User: The target is YqcC-like domain-containing protein from Gammaproteobacteria.

Target sequence: MALLLLAAELRAAGCGNLFAARAGQPEVLDRMQAIYSEVADQLLQLEGELRRLELWQGEAPPAEALASTEPFCVDTLTLPQWLQFIFLPRMQMMIEQEVPLPRECGIAPIAEEFFKGRGGAAELVAILEAIDQRLQRG

Starting minibinder: NLDDFLSEEELIEKYEKLAKEAFEVYKKTGNYFAAFDALYKILEKFKSEEAKKLAHFMWADFVDSQ

In silico complex, binder last:
Amino acid sequence: MALLLLAAELRAAGCGNLFAARAGQPEVLDRMQAIYSEVADQLLQLEGELRRLELWQGEAPPAEALASTEPFCVDTLTLPQWLQFIFLPRMQMMIEQEVPLPRECGIAPIAEEFFKGRGGAAELVAILEAIDQRLQRG
Amino acid sequence: NLDDFLSEEELIEKYEKLAKEAFEVYKKTGNYFAAFDALYKILEKFKSEEAKKLAHFMWADFVDSQ
Repeated sequence: MALLLLAAELRAAGCGNLFAARAGQPEVLDRMQAIYSEVADQLLQLEGELRRLELWQGEAPPAEALASTEPFCVDTLTLPQWLQFIFLPRMQMMIEQEVPLPRECGIAPIAEEFFKGRGGAAELVAILEAIDQRLQRG
Repeated sequence: NLDDFLSEEELIEKYEKLAKEAFEVYKKTGNYFAAFDALYKILEKFKSEEAKKLAHFMWADFVDSQ
């Protein structure tokens, strides 16, 4: 229902006019560019920390593992694999395509549990907390 | 693939059905990326930049309605 109404509105107004009216206002565009820039920097920090902890692997998991529809691919991937092969590429693609980012990922609690009793991951968890908080702020 | 033979109007209708199904998956699982991937595969079949902008706007409106 909402998609058909929106399609009719875009046809009537021209595709760019409706998009510009809602997402293209100068103040909205400034906030979107700030979110994208800040999250892109956080994604670079995340990759760097995964590499520093030697959690970045050179070979991708099997295609079947990457195709899981479970949250965080909990049935097929470790959290570092999910971060490297799902989260980072999808977030980078959303930024490149200028589409909205997810507002709630809840990655930090999962990371705290994954690394429970293992030293050395405090900075990784802090980066994920900052990402979670930045996405929630919008 | 049967999707290659659909008109633009038929693709929009299929997109709406899949968007509703993806939205229900998101509501049940919290898996934003699985929902996005399903919608993105349909978007690749749209041939016009106007249809791609429509799809991006619909996805943005969907996300904001959360």

All structures and outcomes here are computed predictions, not measurements.

The first step changes the binder's A to V at position 34 and Y to Q at position 40. How does binding compare?

Reply: The start has no reliable pose to show the old contacts. The variant is predicted to bind better and becomes the incumbent. V34 rests on target T69, while Q40 grazes target M93 and Q97. Valine's extra bulk may help, but neither substitution is isolated.

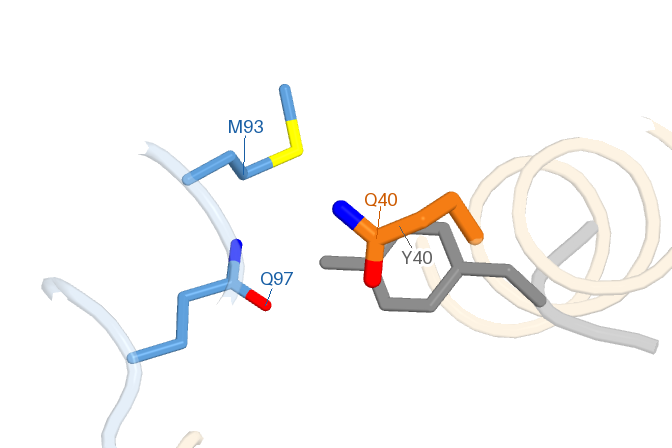
Y to Q at position 40 near target M93 and Q97, with the old side chain gray, the new orange and target residues blue. In every panel, a dashed line is a polar contact in that particular model; a bond that most other predictions lack is treated as absent in the text.

User: Is E to K at position 21, E to R at position 50 and D to E at position 64 an improvement?

Reply: Only D64 has a steady contact, a salt bridge to target R103. The prediction is a large regression, with no reliable pose. Lengthening the acid or reversing two charges could be responsible.

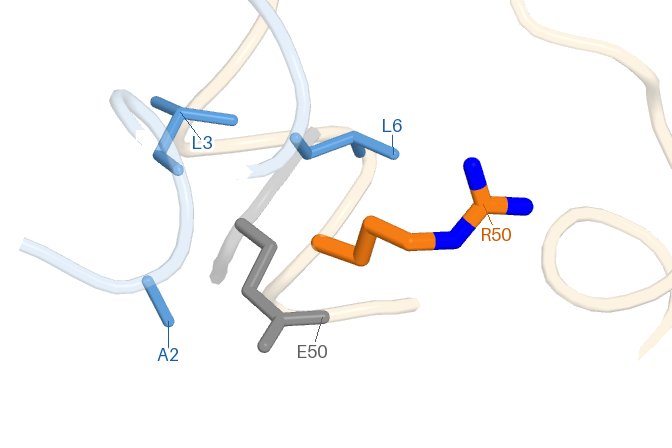
E to R at position 50, overlaid on the incumbent's pose near target A2, L3 and L6.

User: Describe the affinity change from F to L at positions 33 and 62, plus D to G at position 64.

Reply: F33 nestles among target W82, F87, R90, M91 and M94, D64 pairs with target R103, and F62 has no steady partner. Predicted affinity falls sharply, and no dependable pose remains. Losing the aromatic ring at 33 or the salt bridge may explain it.

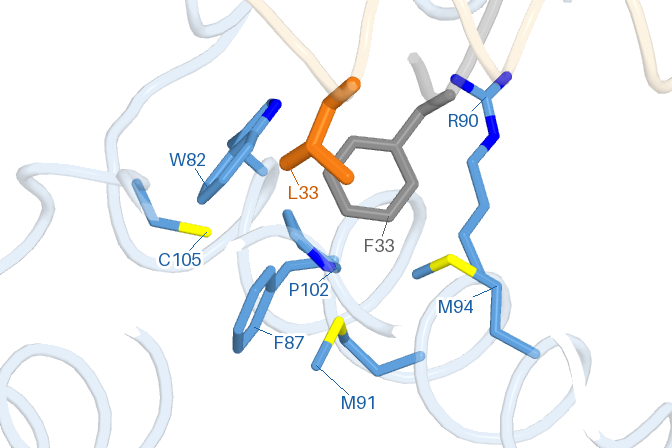
F to L at position 33 among target W82, F87, M91 and M94.

User: Following Y to L at position 15, how does the binder compare?

Reply: Y15, in the first helix, makes no steady target contact. The variant is predicted to bind far better and becomes the incumbent. L15 also lacks a partner, though Q40 gains a hydrogen bond to target Q97. The effect is probably indirect, perhaps through helix packing.

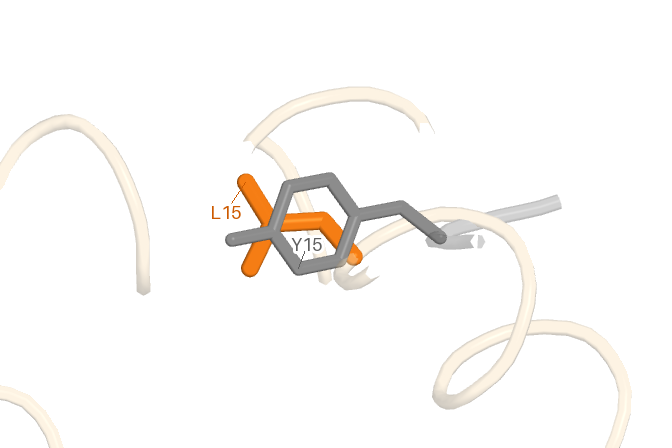
Y to L at position 15, with no target residue nearby.

User: Does I to V at position 12 with H to A at position 56 improve binding?

Reply: I12 touches target L6 and A7, and H56 touches target V99. A large regression is predicted. The pose shifts: V12 meets target L4 and F57 meets target L18, while A56 keeps its partner. The smaller side chains may support the earlier arrangement less well.

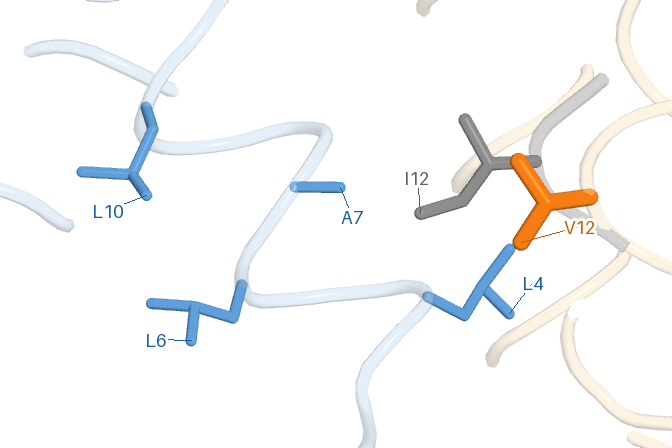
I to V at position 12 near target L4, L6, A7 and L10.

User: What happens to affinity with T to H at position 29, N to V at position 31 and V to T at position 34?

Reply: T29 brushes target T69 and P71, loop residue N31 hydrogen-bonds to the backbone of target T69 and E70, and V34 rests on target T69. Predicted affinity drops steeply. H29 and V31 hold no steady contact, and T34 only grazes target P71. Valine's side chain cannot hydrogen-bond, which likely contributes.

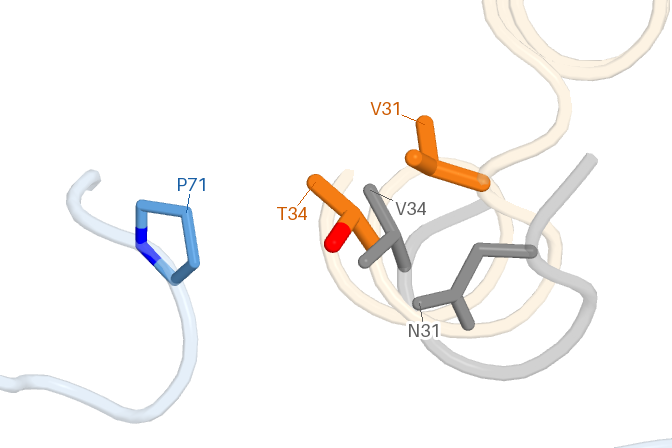
N to V at position 31 and V to T at position 34 near target P71, with the old binder overlaid on the new pose.

User: How does I to V at position 12 compare on its own?

Reply: I12 lies against target L6 and A7. Predicted binding is comparable, so the incumbent stays. V12 contacts target L10. This tolerance suggests that the earlier loss involves alanine at 56, alone or in combination.

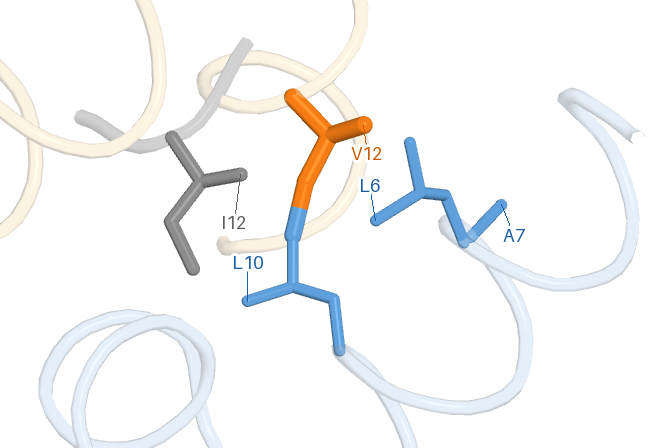
I to V at position 12 near target L6, A7 and L10.

User: Is N to M at position 31 with F to M at position 57 an improvement?

Reply: N31 bonds to the target backbone, and F57, in the third helix, contacts target F19, M32 and P100. Modelled binding regresses badly. In a shifted pose, M31 meets target F72, M57 has no steady partner, and K53 loses its salt bridge to target E98. Methionine offers neither an amide nor a ring, and either loss could matter.

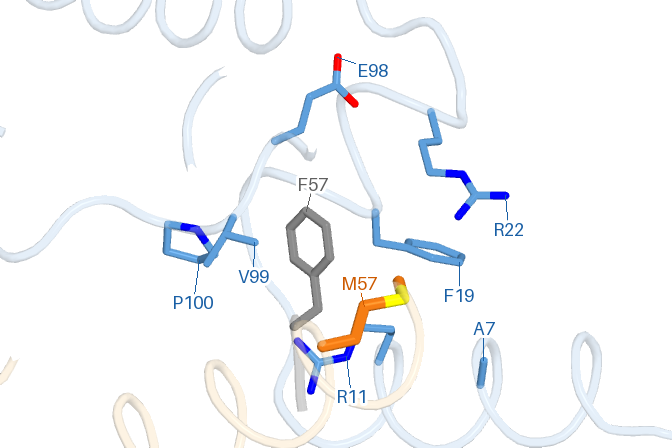
F to M at position 57 near target F19, V99 and P100.

User: Describe the effect of I to L at position 12, Q to T at position 40 and E to Y at position 50.

Reply: I12 touches target L6 and A7, Q40 bonds to target Q97, and E50 meets target A2 and L3, hydrogen-bonding to the latter's backbone. Predicted affinity falls. L12 keeps target A7, T40 loses contact, and Y50 moves to target G16 and N17. The lost hydrogen bonds are a plausible cause.

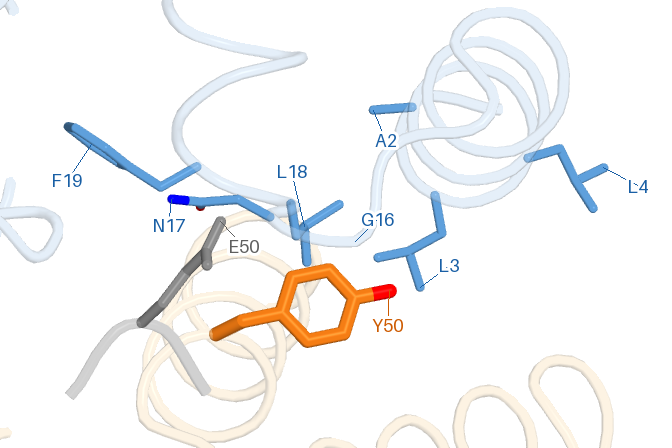
E to Y at position 50 near target A2, L3, G16 and N17.

User: After N to H at position 1, how does binding compare?

Reply: N1, at the binder's tip, has no steady target contact. Predicted binding is about the same, and the incumbent stays. H1 is equally unengaged, which probably explains it.

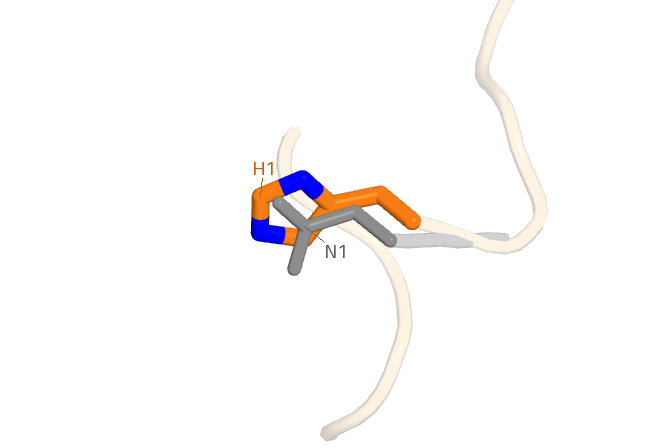
N to H at position 1, with no target residue nearby.

User: Does E to R at position 16, L to P at position 54 and H to N at position 56 improve binding?

Reply: E16 has no steady partner, L54 touches target L3, and H56 touches target V99. The prediction is a severe regression, without a reliable pose. Proline may disrupt the third helix, though its effect is not isolated.

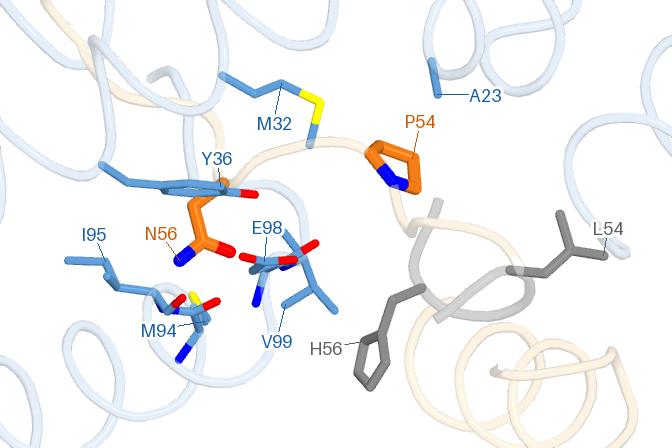
H to N at position 56 and L to P at position 54, overlaid on the incumbent's pose near target M32, E98 and V99.

User: How does affinity respond to N to H at position 1, F to W at position 36 and F to L at position 62?

Reply: Only F36, in the second helix, engages the target, at R90, M93 and M94. Predicted affinity rises, and all three substitutions enter the incumbent. W36 keeps those partners, while H1 and L62 have none. The broader ring may cover this patch better, but the credit is uncertain.

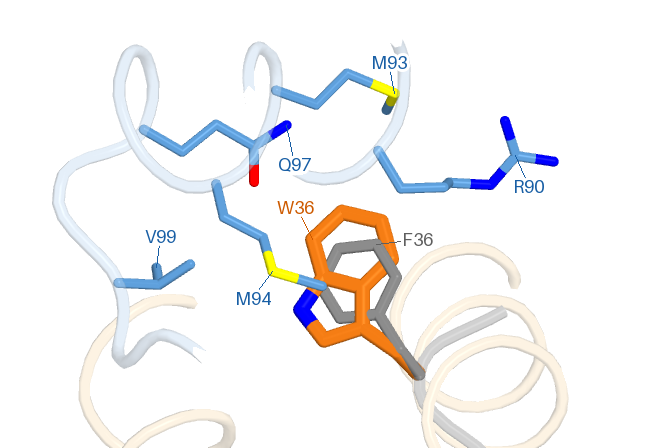
F to W at position 36 against target R90, M93 and M94.

User: Following W to F at position 36, Q to K at position 40 and H to F at position 56, how does the binder compare?

Reply: W36 covers that patch, Q40 bonds to target Q97, and H56 touches target V99. The variant is predicted to bind far worse. F36 and D37 lose their packing against target R90, K40 trades the hydrogen bond for contact with target M93, and F56 keeps target V99. A looser grip by the second helix may be responsible.

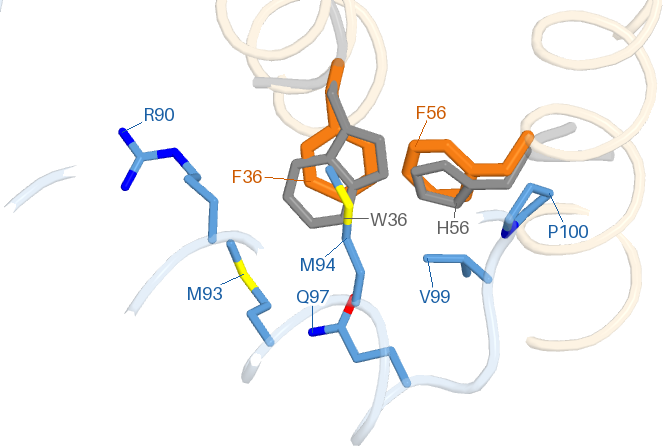
W to F at position 36 and H to F at position 56 near target R90, M93, M94 and V99.

User: Is W to M at position 36, F to L at position 57 and D to P at position 61 an improvement?

Reply: W36 lies on target R90, M93 and M94, F57 on target M32 and P100, and D61 on target L18. A large regression is predicted. M36 keeps its partners, L57 exchanges target M32 for L18, and P61 meets target C15. Lost aromatic surface and a proline within a helix could both hurt.

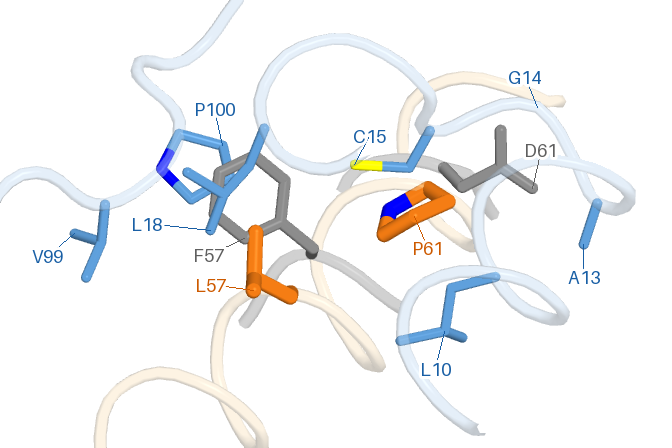
F to L at position 57 and D to P at position 61 near target C15, L18 and P100.

User: Describe the affinity change from E to D at position 50.

Reply: In this incumbent, E50 only skims target M1, L3 and L4. Predicted affinity holds steady, and the incumbent stays. D50 brushes target C15 through L18, so neither acid seems to anchor the interface.

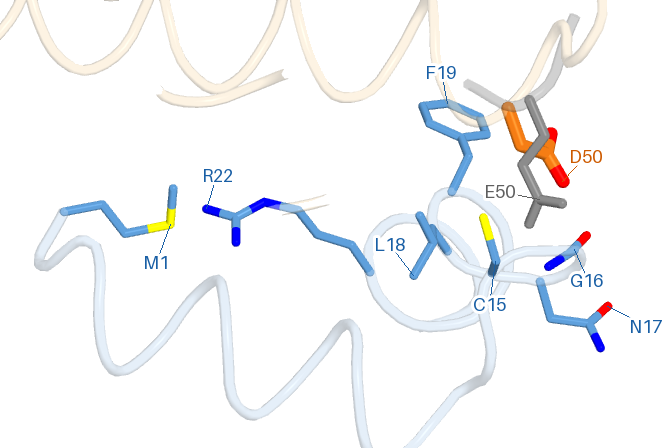
E to D at position 50 near target M1, C15, G16, N17 and L18.

User: How does W to M at position 36 compare on its own?

Reply: W36 spans target R90, M93 and M94. Predicted binding is far worse. M36 loses target M93, suggesting that a slim, flexible chain cannot replace the broad ring.

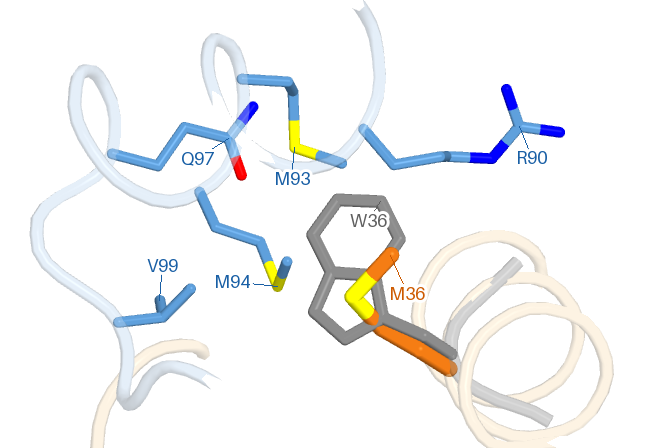
W to M at position 36 against target R90, M93 and M94.

User: Does F to D at position 33 improve binding?

Reply: F33 sits among target W82, F87, R90, M91 and M94. Modelled binding regresses sharply, leaving no reliable pose. Burying a short, charged side chain in this largely hydrophobic pocket is probably costly.

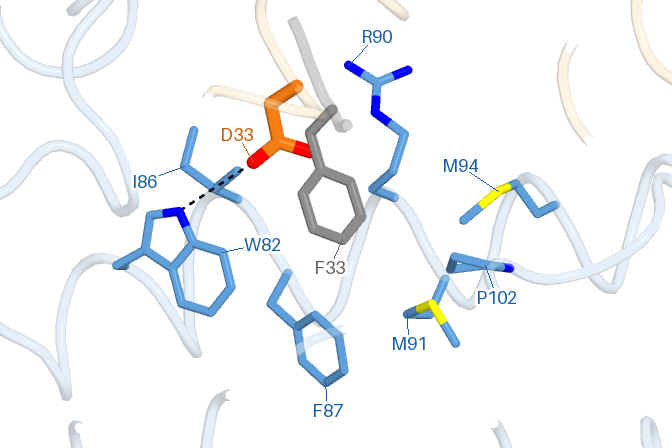
F to D at position 33 among target W82, F87, M91 and M94.

User: Which design is best overall, and what does this target want?

Reply: The best design is: HLDDFLSEEELIEKLEKLAKEAFEVYKKTGNYFVAWDALQKILEKFKSEEAKKLAHFMWADLVDSQ

It carries H1, L15, V34, W36, Q40 and L62, and is predicted to bind far better than the start, with a confidently modelled interface.

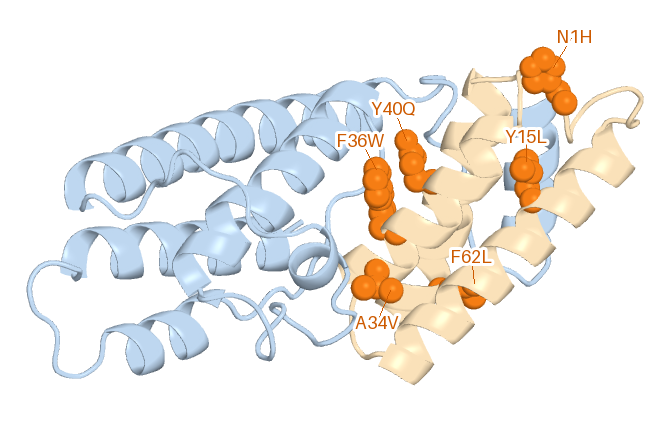
The final complex, with the target pale blue, the binder pale orange and substituted side chains as orange spheres.

The predictions favor aromatics on the binder's second helix: F33 in the pocket around target W82 and F87, and W36 across target R90, M93 and M94. Aliphatic I12 and L54 cover the target's N-terminal helix, with valine tolerated at 12. V34 meets target T69, H56 target V99, and F57 target M32 and P100.

Polar binder residues complete the interface: N31 bonds to the backbone of target T69 and E70, Q40 bonds to target Q97, and D37 and K53 form salt bridges with target R90 and E98, respectively. Away from the interface, leucine is favored over tyrosine at 15.

The predictions argue most directly against aspartate at 33 and methionine at 36. On the weaker evidence of combined substitutions, they also disfavor prolines in the third helix and replacing N31, Q40, H56 or F57.